# Designing a minibinder for a Stage 0 sporulation protein A homolog

The target is a Stage 0 sporulation protein A homolog from Bacillota.

Target sequence: MSLEERRYSVLIASASENLNLALSSLLPESAFSSVQTVDSVSAAQRILAERDFDFVIVNTPLPDDTGVRFAIDACTGSTIVLLLVKSEIYMGIHDRVVSHGVFTLSKPTSRQALAQALRFLASARERMRKAEKKTLSIEKKMEEIRLVNRAKWLLINELKMDEPHAHHYIEKQAMDLCITKRQVAEKIINTYS

Starting binder: MAEYARRLIEAIRQAPYMTEAEYRRVLERLLEEQLAISRGAERERARRLYRMALAIGLGKARF

All structures and binding outcomes here are predicted by computer, and none has been measured.

1. What does I9F/I12E do to the starting binder, the first reference? Predicted affinity is much lower. In the reference, I9 and I12 on binder helix 1 both rest against target L21 and S25, and I9 also reaches S24. The candidate has no reliable pose. Extra bulk at 9 or a charge beside the target's leucine could be responsible.

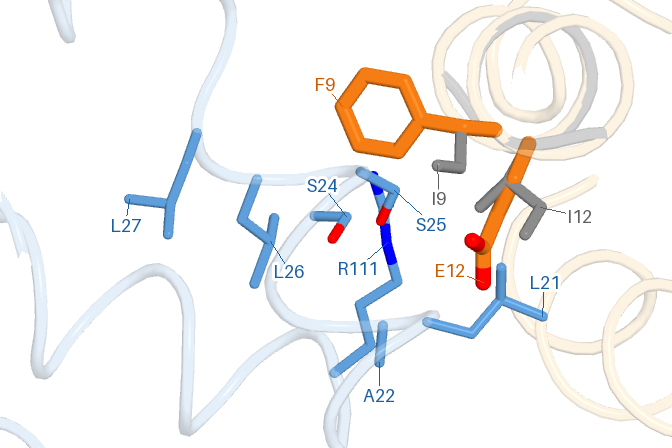
I9F/I12E overlaid on the reference pose near target L21, S24 and S25, with old side chains gray, new ones orange and target residues blue. Each close-up shows one of several predicted models, with close polar atoms joined by dashes; the description keeps to bonds found in a majority of the models.

2. How does A53R/F63L fare? It has far lower predicted affinity, and the model cannot place it with confidence. Binder A53 only grazes target L21, but F63 nestles among target N18, L19, A22, T109, S110, R111 and L114, with a backbone hydrogen bond to T109. Leucine may underfill that pocket, or arginine may crowd L21.

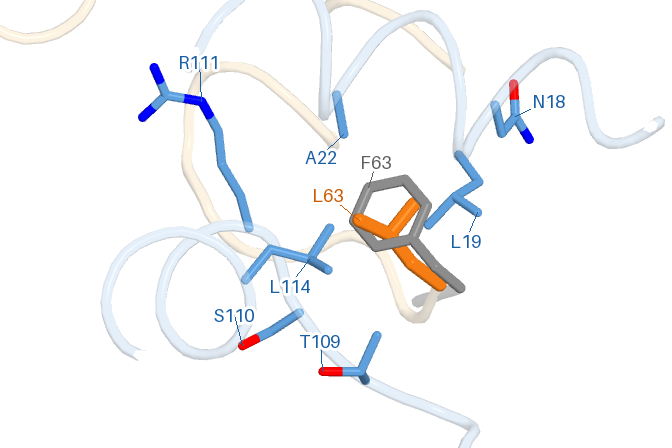
F63L among target N18, L19, A22, T109 and L114.

3. What follows from I56M/R62E? Predicted affinity is lower. Binder I56 lies against target L21 and A22, and binder R62 against target S110, while the candidate's placement is uncertain. Either a more flexible side chain on that nonpolar patch or the charge reversal in the loop might account for the decline.

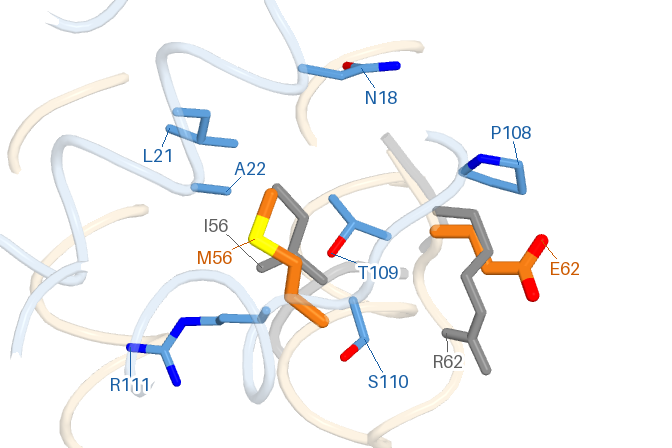
I56M/R62E beside target L21, A22 and S110.

4. Where does I12T/R13Y stand against the reference? Its predicted affinity is much lower, with no dependable pose. Binder R13 normally hydrogen-bonds to the backbone of target S24 and S25 and leans on S25 and P28. Tyrosine probably cannot reproduce those bonds, and threonine at 12 offers target L21 less nonpolar surface.

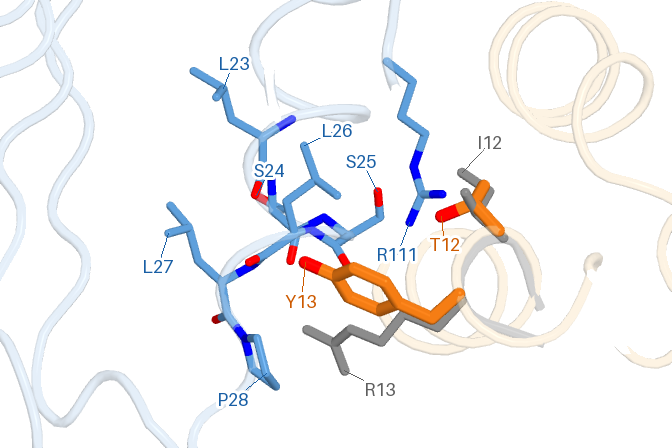
I12T/R13Y overlaid on the reference pose near target S24, S25 and P28.

5. What is the effect of L49K? Predicted affinity is much higher, and this candidate becomes the reference. L49, on binder helix 3, brushes target E17 and L21, whereas K49 brushes only L21. Binder R45 also loses its salt bridge to E17. A positive charge near that glutamate might help, but the contacts do not explain the gain.

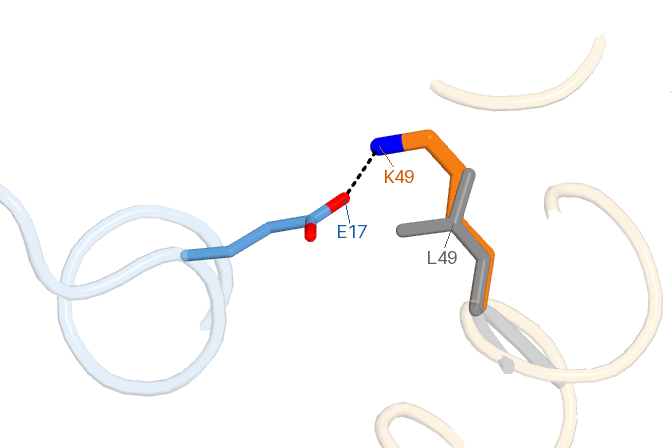
L49K near target E17.

6. How does I12Q/R13H compare? The pair gives far lower predicted affinity and no trustworthy pose. In the reference, binder I12 touches target L21, S25 and R111, while R13 holds the target backbone. Glutamine is more polar than isoleucine and histidine is shorter than arginine, so both contacts may suffer.

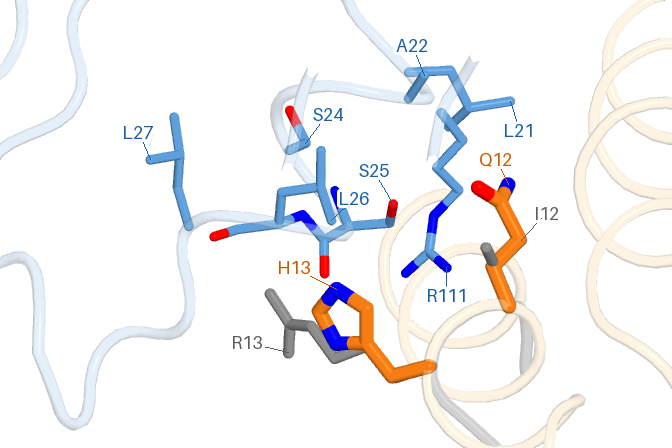
I12Q/R13H overlaid on the reference pose near target L21, S24, S25 and R111.

7. What happens with A61R/R62A? Predicted affinity is sharply lower. In the binder's terminal loop, A61 skims target N18, T109 and S110, and R62 rests on P108. The candidate cannot be placed reliably. Moving the arginine back one position may crowd the target or disturb neighboring binder F63.

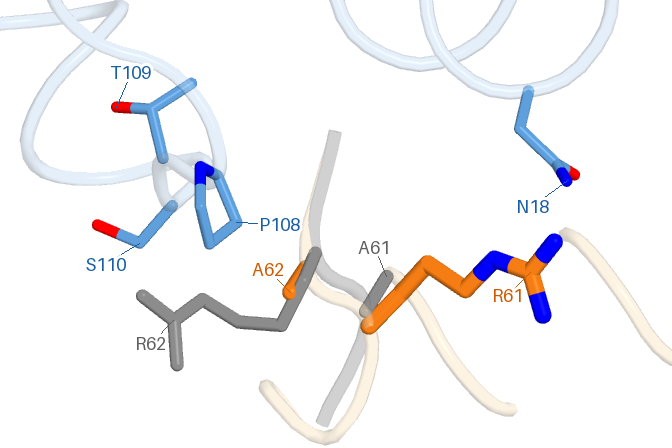
A61R/R62A beside target N18, P108, T109 and S110.

8. What does I12A do by itself? It leaves predicted affinity much lower. Binder A12 makes a backbone hydrogen bond to target R111 but gives up isoleucine's packing against L21, S25 and R111. Binder I9 also loses its hold on target L21 and S25, and binder R13 its bond to S25. This suggests that I12 helps seat the whole helix.

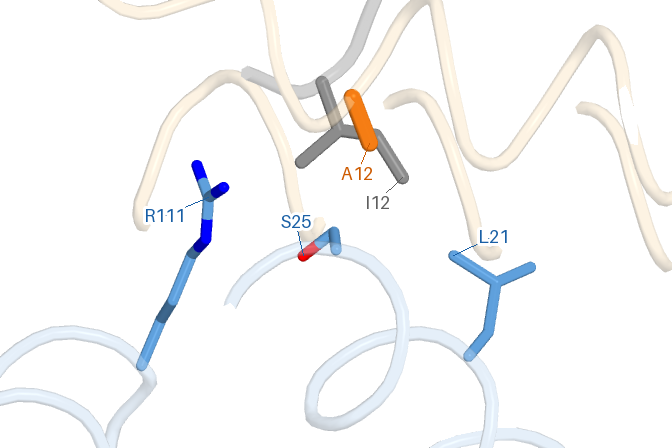
I12A facing target L21, S25 and R111.

9. And R13H alone? Predicted affinity is lower. Histidine keeps the hydrogen bond to the backbone of target S25, but loses the one to S24 and the packing against S25 and P28. Binder I12 gains a backbone bond to target R111, which apparently does not make up for arginine's reach.

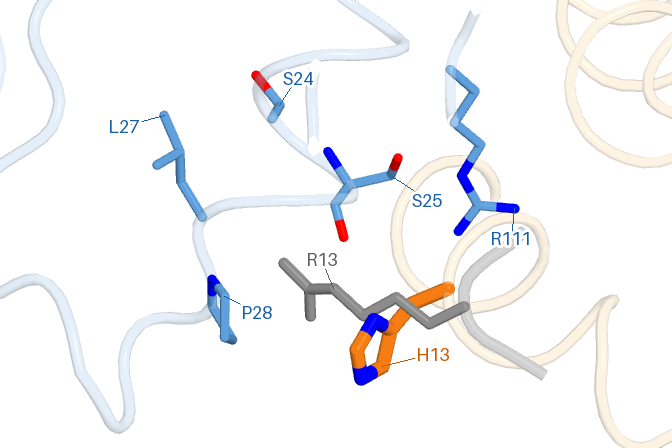
R13H near target S24, S25, P28 and R111.

10. How does the binder respond to M52K? Much lower predicted affinity results, without a credible pose. Binder M52 lies against target E17, so lysine might seem a natural partner. The outcome suggests that this position needs nonpolar packing more than an opposite charge.

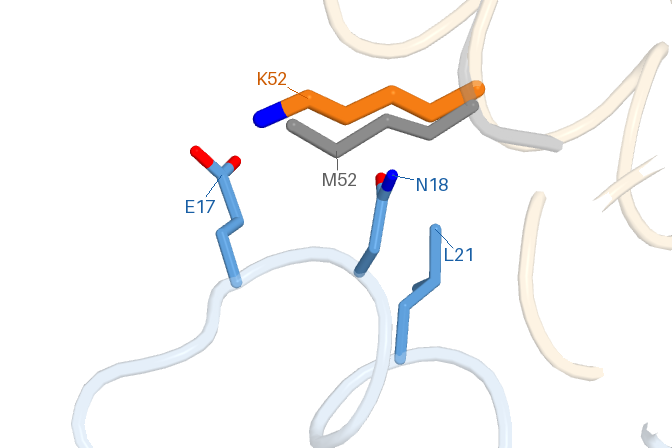
M52K beside target E17, N18 and L21.

11. What comes of R13K? The candidate is lower in predicted affinity. Lysine preserves the charge and still touches target S25, but the hydrogen bonds to the S24 and S25 backbone disappear, as does the P28 contact. Arginine's broad guanidinium group seems to supply something that charge alone cannot.

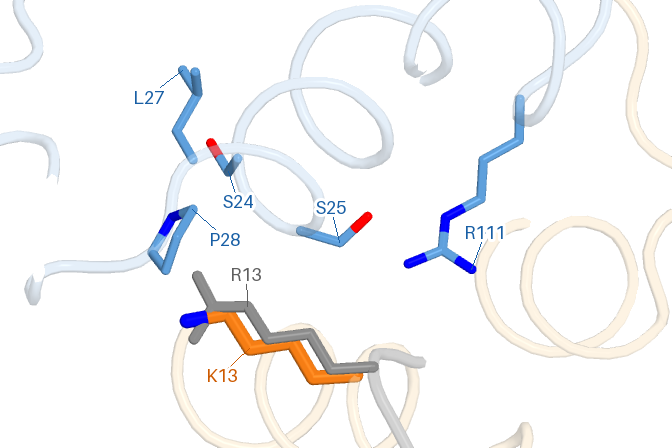
R13K near target S24, S25 and P28.

12. What does A5W/I9V change? Predicted affinity is higher, making this the new reference. Binder A5 has no lasting target contact, whereas W5 lies across target N20 and L21. The smaller V9 retains target S24 and S25 but lets go of L21. Tryptophan plausibly takes over that contact and extends the interface, although neither mutation is tested alone.

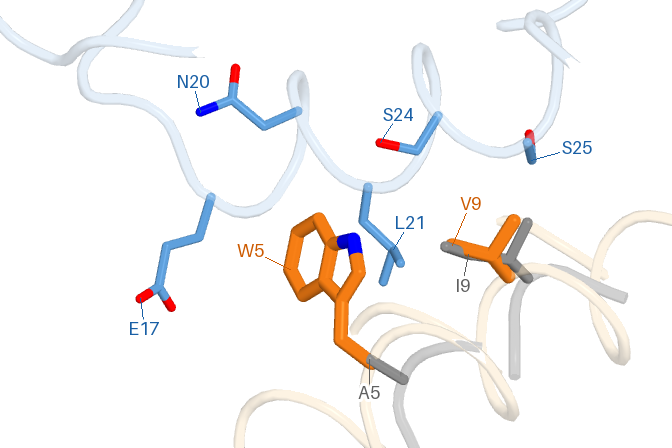
A5W/I9V facing target N20, L21, S24 and S25.

13. How does I12F/M52S turn out? Predicted affinity is far lower, and the pose is unresolved. Binder I12 fits against target L21, S25 and R111, and binder M52 against target E17 and N18. A ring may be too bulky at 12, serine too small and polar at 52, or both.

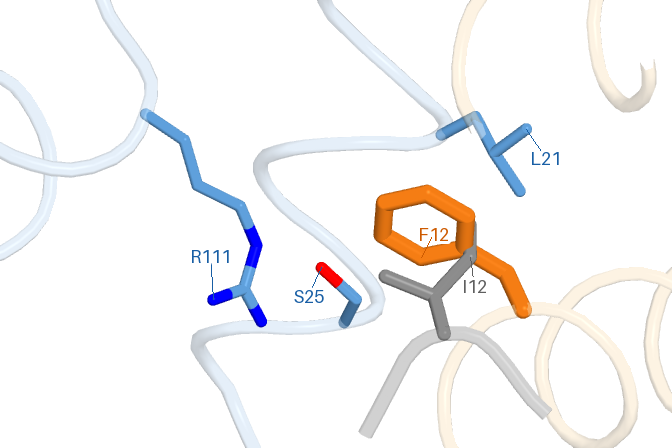
I12F beside target L21, S25 and R111.

14. What is the result of R13M/I56V? It brings much lower predicted affinity, and the modelled binder moves to another site. Binder position 13 trades target S24, S25 and P28 for R146 and R150, while position 56 trades L21 and A22 for N149 and K152. Binder R62 loses its backbone bond to target N18. Methionine lacks arginine's hydrogen-bond donors and valine is smaller than isoleucine, so either could undermine the original pose.

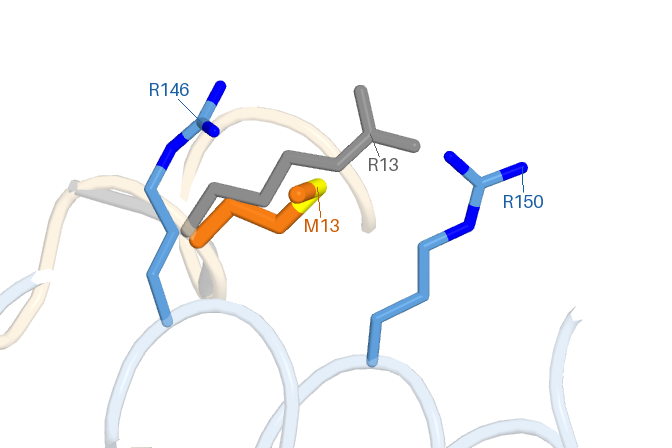
R13M near target R146 and R150, with the reference binder overlaid on the candidate's pose.

15. Where does K49L/M52F lead? Predicted affinity is higher, and both mutations enter the reference. Binder K49 only brushes target E17 and L21, while the restored L49 settles against E17. F52 meets target E17 and N18, as methionine does. Binder R45 regains its salt bridge to E17, and binder W5 adds packing and a hydrogen bond with target S24. The ring at 52 may seat helix 3 better, but its share is not isolated, and the earlier gain from L49K suggests that position 49 may depend on its surroundings.

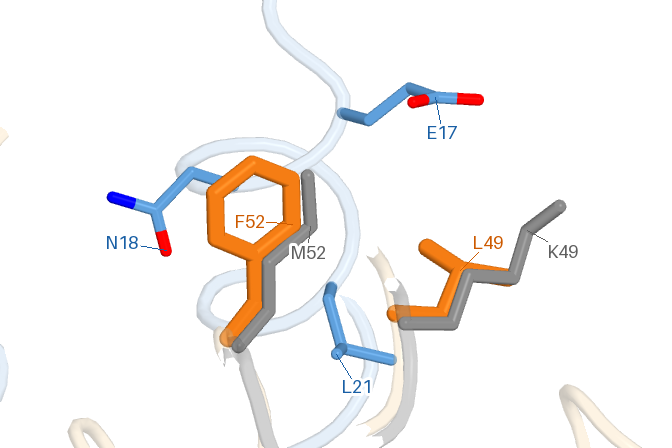
K49L/M52F beside target E17, N18 and L21.

16. How does R62K compare? Predicted affinity is about the same, so the reference stays. Either residue hydrogen-bonds to target N18 through its own backbone, which may explain why the swap is tolerated. Binder W5 loses its bond to target S24 at no evident cost.

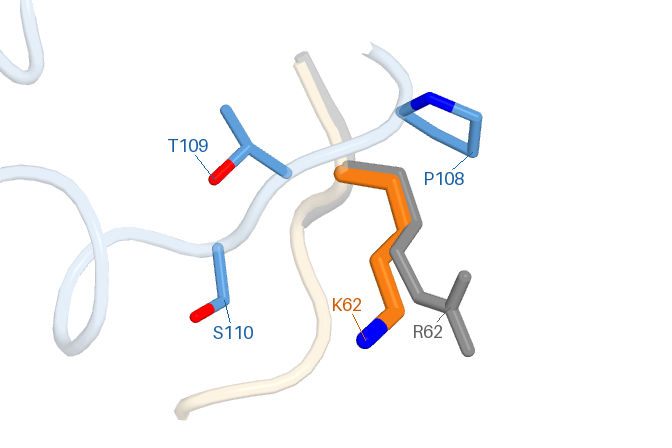
R62K near target P108, T109 and S110.

17. What about W5Y? It leaves predicted affinity essentially unchanged and is not carried forward. Tryptophan covers target N20, L21 and S24 and hydrogen-bonds to S24. Tyrosine rests on L21 and bonds to the backbone of N20 and L21, while binder L49 loses its packing against target E17. The two rings seem to offer comparable ways of engaging this target helix.

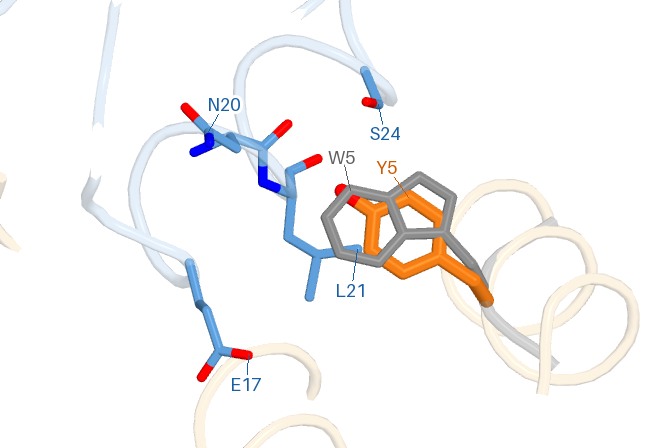
W5Y facing target N20, L21 and S24.

The best design is candidate 15, which differs from the start by A5W/I9V/M52F. It has much higher predicted affinity than the starting binder and a confidently modelled interface.

Final binder: MAEYWRRLVEAIRQAPYMTEAEYRRVLERLLEEQLAISRGAERERARRLYRFALAIGLGKARF

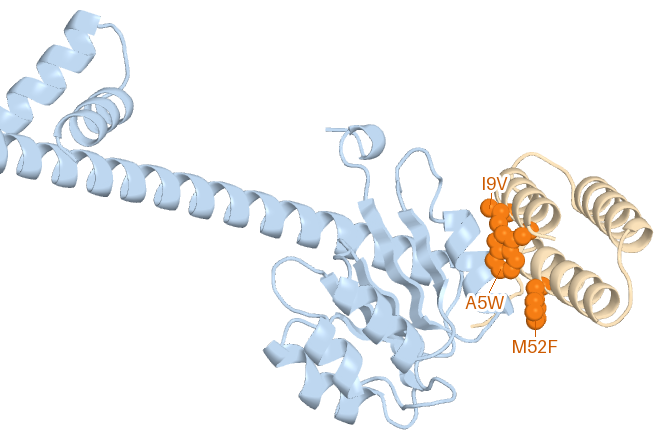
The final complex, with the target pale blue, the binder pale orange and the A5W/I9V/M52F side chains as orange spheres.

The predictions favor a binder that covers the target helix from E17 to S25. On binder helix 1, that means tryptophan or tyrosine at 5 paired with valine at 9, isoleucine at 12 against target L21 and S25, and arginine at 13 to bond with the target backbone. On helix 3, the favored design has R45 and R48 paired with target E17, methionine or phenylalanine at 52, and I56 over target L21 and A22. Lysine at 49 does well alongside M52, and leucine alongside F52. In the binder's loop, position 62 accepts arginine or lysine, and F63 fills the pocket around target L19 and L114.

The clearest mutations to avoid are alanine at 12, histidine or lysine at 13, and lysine at 52. Polar or aromatic residues at 12, and the substitutions tried at 53, 56, 61 and 63, are also disfavored, though that evidence comes only from paired mutations.